The target was an Apple domain-containing protein from Ancylostoma ceylanicum.

Target sequence: MGEVSPFGECFGSYRPVFMRVRGSLQDSSGAGSKIKANMPTCAANCRRNVDPSVDAPYPCRGFNFRPGKNPECELLMMRNDTENSTIMESQQLSFYFRKSCLRVPPRCAESAFVFDARRGYTLRSTSESRQAYNAEQCADICLAEECRAFAWDDVNGNCRFFNTSRREDLERNVNFTLYENNCLNRELPVGIS

Starting minibinder: SFKKFLEKYGKKLNSELWKAWLIVAKSHGWFKGNPEKNLKAMLKYVPDKDKEKFIKIFKEIVK

Co-folded model of the target and the binder:
Amino acid sequence: MGEVSPFGECFGSYRPVFMRVRGSLQDSSGAGSKIKANMPTCAANCRRNVDPSVDAPYPCRGFNFRPGKNPECELLMMRNDTENSTIMESQQLSFYFRKSCLRVPPRCAESAFVFDARRGYTLRSTSESRQAYNAEQCADICLAEECRAFAWDDVNGNCRFFNTSRREDLERNVNFTLYENNCLNRELPVGIS
Amino acid sequence: SFKKFLEKYGKKLNSELWKAWLIVAKSHGWFKGNPEKNLKAMLKYVPDKDKEKFIKIFKEIVK
């Protein structure tokens, strides 16, 4: 539920979509695929499990993307981001897109990402909490209930769900990752910058 | 193509990544024909030292 299988596929009503995280995932497998592609093309190849550089199937579980005049895409066969310590940030802007299986409305099925994540943050505003096994379960609930953001506490297995996502409410907390919903029916979420 | 895939990734794949790739390839329709013919064609590009292991995994996944 919510996780991508080891094979990069989603089952039933779940669709392959992405959660965007600032930084880059280091590819410990060495089987990453660097291709020249803009972000939508990179996401489409990973979603469909295709590596265009070899015209072959690729069990894509996520990708790294560096925007700019010469955008860089790196498809990844593995997810080793269960501990956020494997995602590296540098001065050059980059993003890791984690492939997840979520129940999304059609308007989001081909979006490059459905959540935008900020590691080490929660919000101090009013929230409702639920236990969960992983961030994907939290994301599924947030999508179904159209929450604006959720914060995932990996240590205690806890989701906090928020109906607002304001910069002034940001609270630093190493145990949390804040996920802002980019798949709202009414208005797109205002990102925290 | 399988040949290009092996040239790029062959040294980097372990048993788990081979299983993952074969399952995804099957879902893309790569093995709808005769499984024996498909296996034989793929073995042309597999190093001799790895062929026995590849055959075992292929039969497990593709059948």

All structures and binding effects here came from computation, and none was measured.

Trial 1 was F5N+A20V. As far as binding the target goes, the pair was predicted to be severely detrimental. In the binder's first helix, Phe5 had rested against target Val54, Ala56 and Met77, while Ala20 in the second helix lay on target Phe7 and Pro59. The variant could not be placed reliably on the target. Losing an aromatic surface or crowding a snug site could each have been responsible.

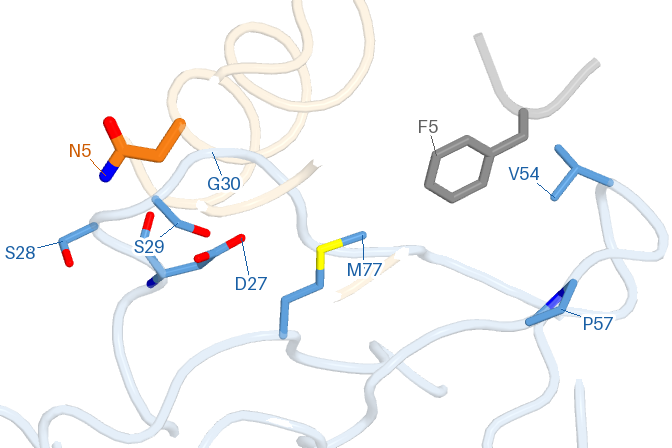
F5N near target Val54, Pro57 and Met77, with the variant laid onto the earlier design's pose (old side chain gray, new one orange, target residues blue). In every panel, a dashed line is a polar contact in that particular model; only those that persist from model to model count as bonds in the text.

Trial 2 was F5N+H28L. Predicted affinity stood far below that of the parent sequence, still the starting design. Binder His28, in the second helix, had hydrogen-bonded to the backbone of target Arg48 and Asn49 and leaned on Asn49 and Pro57. A leucine side chain cannot make such bonds. Again no dependable pose emerged, which cast suspicion on the shared F5N without isolating it.

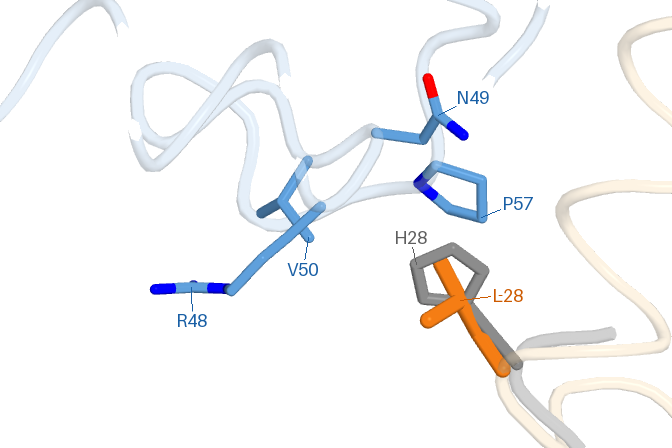
H28L beside target Arg48, Asn49, Val50 and Pro57.

Trial 3 was L17Q. The variant was modelled as a better binder than the parent sequence, and replaced it. In the second helix, Gln17 sat against target Met77 just as leucine had. Elsewhere, binder Lys8 gained a salt bridge to target Asp51, while binder Phe5 lost Met77 and Lys12 lost its hydrogen bond and packing with target Gly30. Glutamine may have suited a partly exposed site, though the contacts gave no clear explanation.

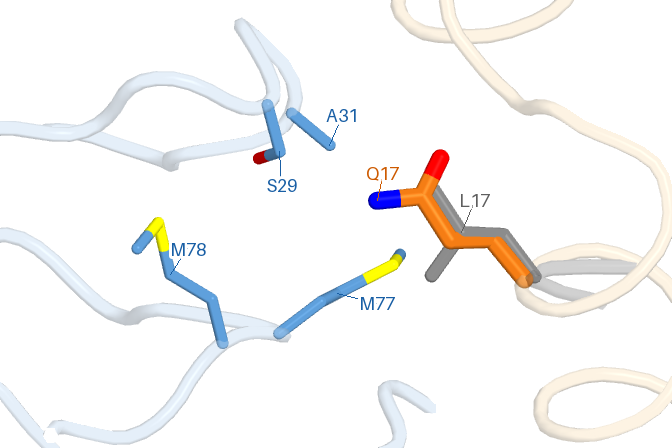
L17Q with target Ser29, Ala31, Met77 and Met78.

Trial 4 was K8M, which appeared detrimental to predicted binding and was dropped. From the binder's first helix, Lys8 had hydrogen-bonded to target Ser33 and Ser53, paired with Asp51 and laid its chain along Val54. Methionine kept only the Val54 contact. It has a similar shape but no charged tip, so the lost polar interactions were the likely cost.

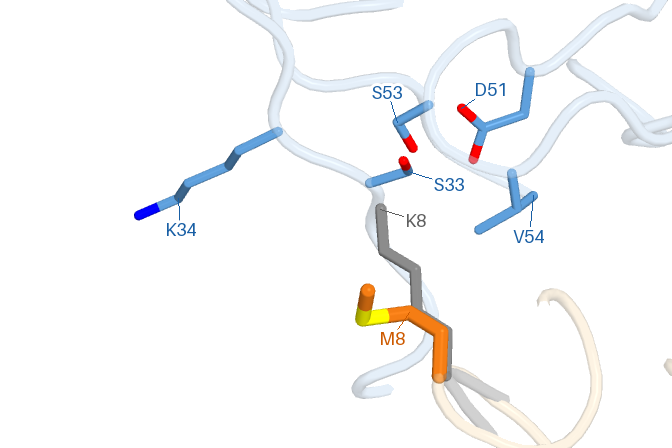
K8M among target Ser33, Asp51, Ser53 and Val54.

Trial 5 was V24M. For binding the target, it was computed to be strongly detrimental. Binder Val24, in the second helix, had nestled among target Phe7, Asn49, Pro57 and Pro59. Methionine kept these and reached Tyr58, and binder Gln17 gained a hydrogen bond to target Ser29. However, binder Trp21 and Ala25 stopped packing against Pro57, and binder Ser27 lost its hydrogen bond to target Glu9. The longer side chain probably nudged the helix out of its seat.

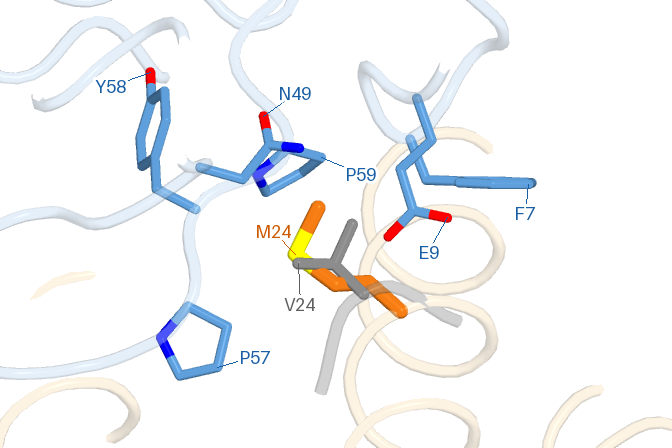
V24M surrounded by target Phe7, Asn49, Pro57, Tyr58 and Pro59.

Trial 6 was K12I+Q17D. Expected affinity stood above that of the parent sequence, so both mutations were carried forward. At the end of the binder's first helix, Lys12 had only grazed target Gly30, whereas Ile12 settled against it and made a backbone hydrogen bond to target Arg79. Asp17 traded Met77 for packing and a salt bridge with Arg79, a natural charge match. Binder Phe5 regained Met77, although Ala20 and Trp21 stopped packing against target Pro59. Either mutation could have supplied the gain.

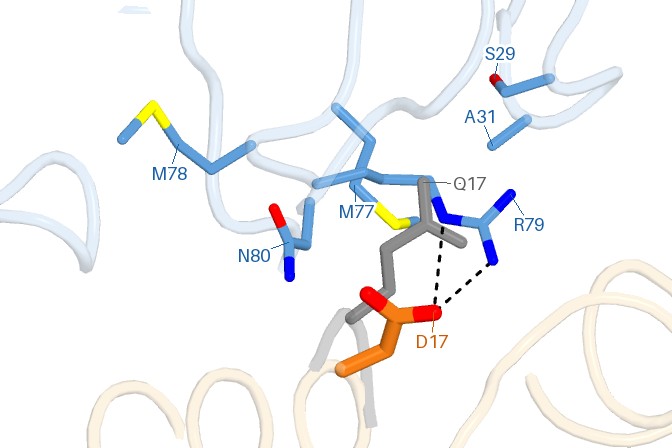
Q17D near target Met77, Met78, Arg79 and Asn80.

Trial 7 was D17Q+N38K. This variant was predicted to bind the target better than the parent sequence, and took its place. Gln17 gave up the Arg79 salt bridge and returned to target Met77. Position 38, in the binder's third helix, had no lasting target contact as either residue. Binder Ala20 recovered Pro59, while Phe5 lost Val54 and Met77 and Ile12 lost its bond to Arg79. The salt bridge was evidently dispensable, but these contacts did not explain the gain or show which mutation caused it.

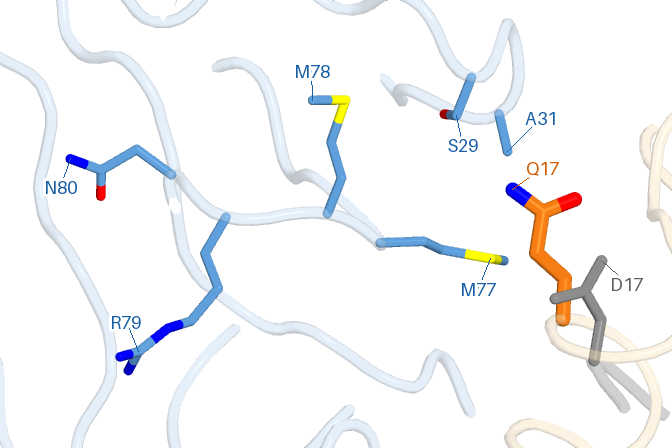
D17Q with target Ser29, Met77 and Arg79.

Trial 8 was I12K+L13V, which appeared very detrimental to modelled binding. Binder Ile12 had been resting on target Ala31, and lysine kept that contact while adding packing and a hydrogen bond to the Gly30 backbone. In the loop between the binder's first two helices, Val13 touched target Met77 as leucine had. Binder Phe5 regained Val54 and Met77 and Tyr9 bonded to target Ser33, but the Lys8 salt bridge to Asp51 disappeared. That loss, or a poorer fit from the shorter valine, may have outweighed the additions.

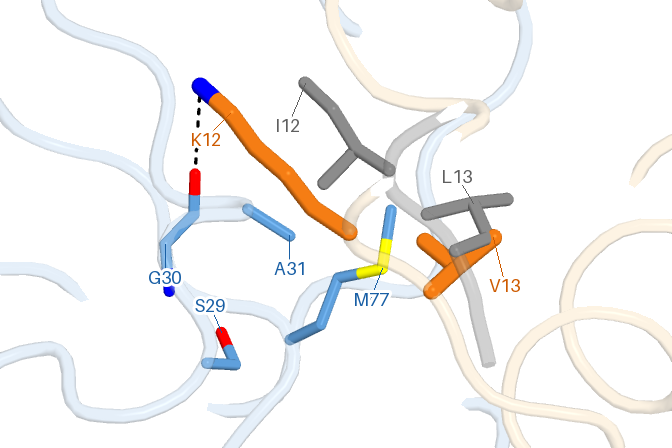
I12K+L13V beside target Ser29, Gly30, Ala31 and Met77.

Trial 9 was S27K. As far as predicted binding goes, it was about neutral, and the parent sequence stayed. Ser27, in the binder's second helix, had hydrogen-bonded to target Glu9. Lysine merely lay against that residue, forming no salt bridge despite the opposite charges. The hydrogen bond thus seemed either minor or replaceable by packing.

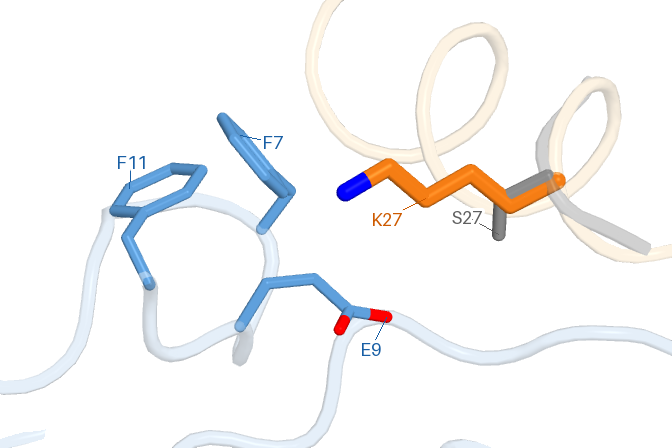
S27K near target Phe7, Glu9 and Phe11.

Trial 10 was A20Q+V24N. Computed affinity stood far below that of the parent sequence. Binder Gln20 kept target Pro59 but swapped Phe7 for Pro6. Asn24 hydrogen-bonded to target Glu9 and the Phe7 backbone, yet of valine's packing it retained only Pro59. New bonds from binder Tyr9 to target Ser33 and from Gln17 to Ser29 did not rescue the variant. Amides probably made a poor cover for this largely nonpolar patch, because burying them means stripping away their water.

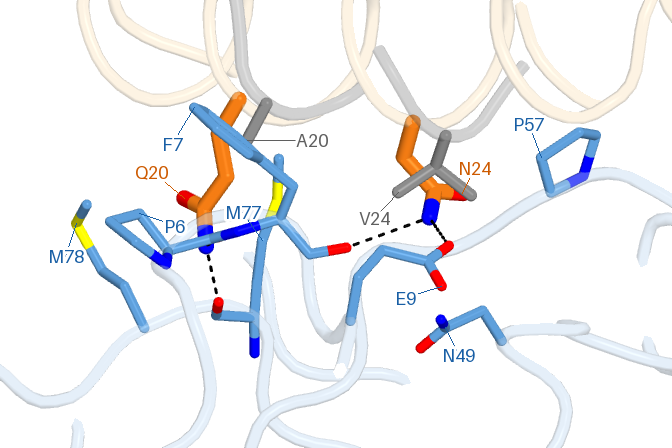
A20Q+V24N facing target Pro6, Phe7, Glu9, Asn49 and Pro57.

Trial 11 was S1V+K8R. The variant was predicted to be a much worse binder than the parent sequence. Ser1, at the binder's N-terminus, had made backbone-to-backbone hydrogen bonds with target Val54 and Asp55, while Val1 had no stable contact. Arg8 kept target Ser53 and Val54 but lost Ser33 and Asp51. Binder Tyr9 also lost its bond to Asp51, although Phe5 regained Val54. Positive charge alone apparently could not preserve this network, but S1V may have shared the blame.

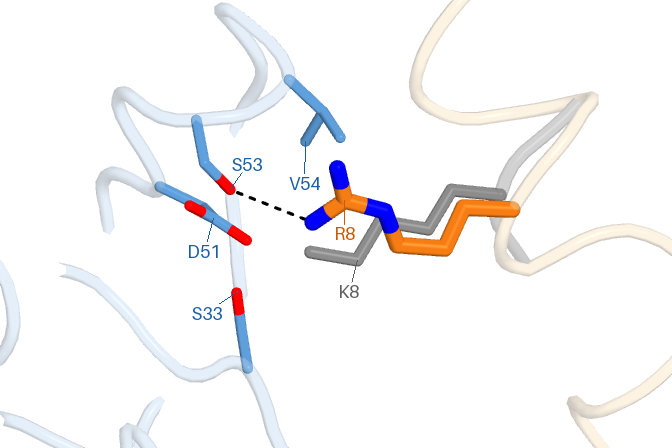
K8R among target Ser33, Asp51, Ser53 and Val54.

Trial 12 was K19A+H28T, which appeared detrimental to computed binding. Position 19, in the binder's second helix, held no consistent target contact before or after. His28 had bonded to the target Arg48 backbone and packed against Asn49 and Pro57, whereas threonine only brushed Pro57. Binder Tyr9 gained a bond to target Ser33. Threonine's short reach was the likelier cause, though an indirect effect of K19A remained possible.

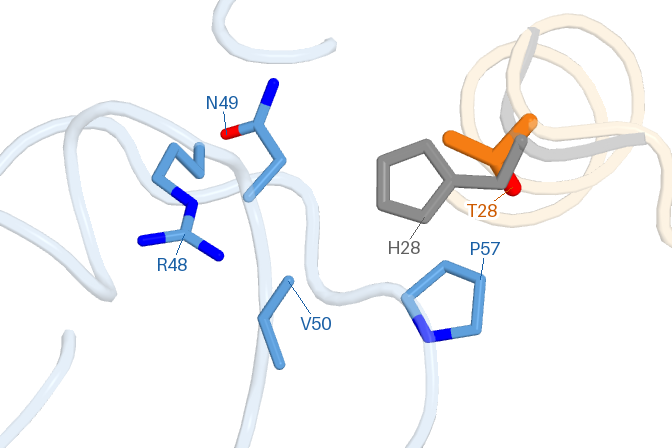
H28T next to target Arg48, Asn49 and Pro57.

Trial 13 was S1V+L13S. For binding the target, the pair was expected to be highly detrimental. Binder Val1 touched target Asp55, but the backbone bonds to Val54 and Asp55 were gone. Binder Ser13, small and polar, lost leucine's hold on target Met77. Both losses were plausible causes, and the trial could not separate them.

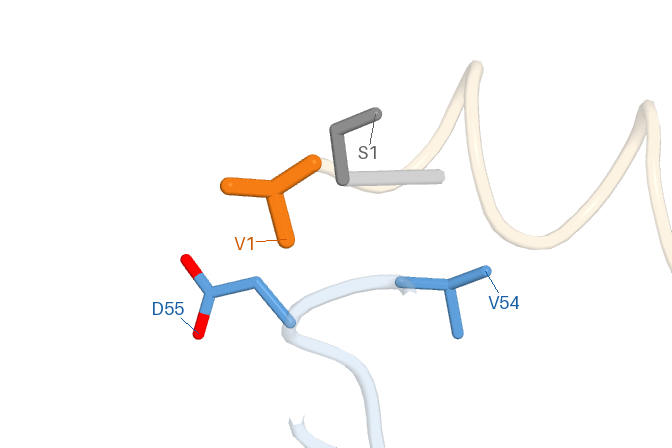
S1V beside target Val54 and Asp55.

Trial 14 was K4P+K8L. Modelled affinity stood well below that of the parent sequence, by a large margin. In the binder's first helix, Pro4 lay against target Val54 as lysine had. Leu8 lost the polar interactions with target Ser33, Ser53 and Asp51 and scarcely reached Val54. Binder Phe5 regained Val54, but Ser1 lost its backbone bonds. Proline, which lacks a backbone NH, may have reshaped the start of the helix, adding to the likely cost of removing Lys8.

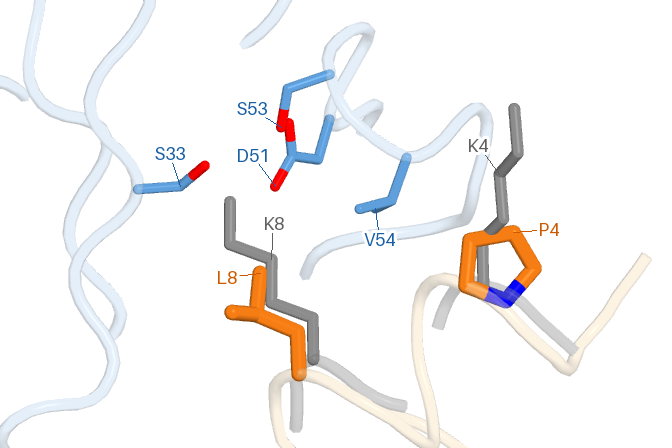
K4P+K8L with target Ser33, Asp51, Ser53 and Val54.

Trial 15 was F5E+H28Q. The variant was predicted to bind far worse than the parent sequence. Binder Phe5 had been resting on target Ala56, and His28 on Asn49 and Pro57 with its bond to the Arg48 backbone. No trustworthy pose was found for the variant. Glutamate would put a charge against a nonpolar surface near target Asp55, and glutamine lacks histidine's flat ring, so either could have contributed.

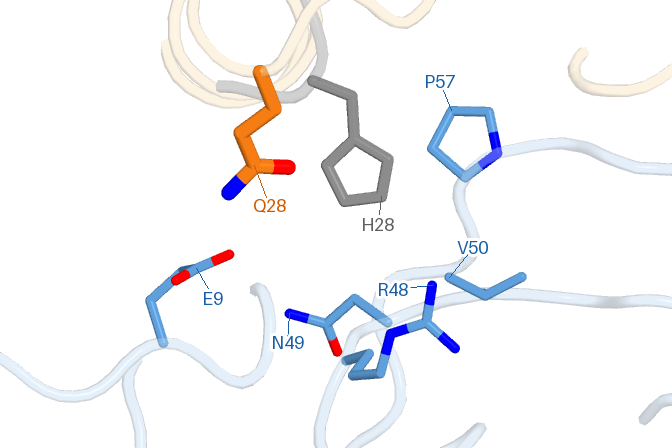
H28Q near target Arg48, Asn49, Val50 and Pro57.

The best design overall came from trial 7 and carried K12I+L17Q+N38K. Its interface was modelled with confidence, and its predicted binding was far better than that of the starting design.

Final sequence: SFKKFLEKYGKILNSEQWKAWLIVAKSHGWFKGNPEKKLKAMLKYVPDKDKEKFIKIFKEIVK

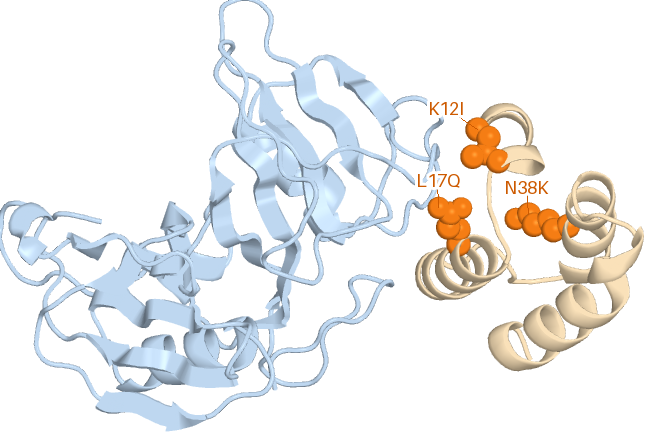
The whole final complex, with the target pale blue, the binder pale orange and side chains that differ from the start as orange spheres.

For this target, the predictions favored compact nonpolar residues at binder positions 20 and 24, covering target Phe7, Pro57 and Pro59 together with binder Trp21, Ile23, Ala25 and Trp30. They favored lysine at 8 for target Ser33, Asp51 and Ser53, with binder Tyr9 also bonding to Asp51. Near target Met77, glutamine at 17 beat leucine. Binder Ser1, Phe5, Ile12, Leu13 and His28 also looked worth keeping, although each was only changed in combination. Position 27 accepted serine or lysine, and any benefit from Lys38 remained unproven.

The predictions argued against a long side chain at 24, amides at 20 and 24 together, and removing the charged tip at 8. Polar replacements for Phe5 were suspect too, since every variant carrying one lacked a reliable pose. Extra contacts were a poor guide by themselves, as several variants gained some while disturbing existing ones and were predicted to bind much worse.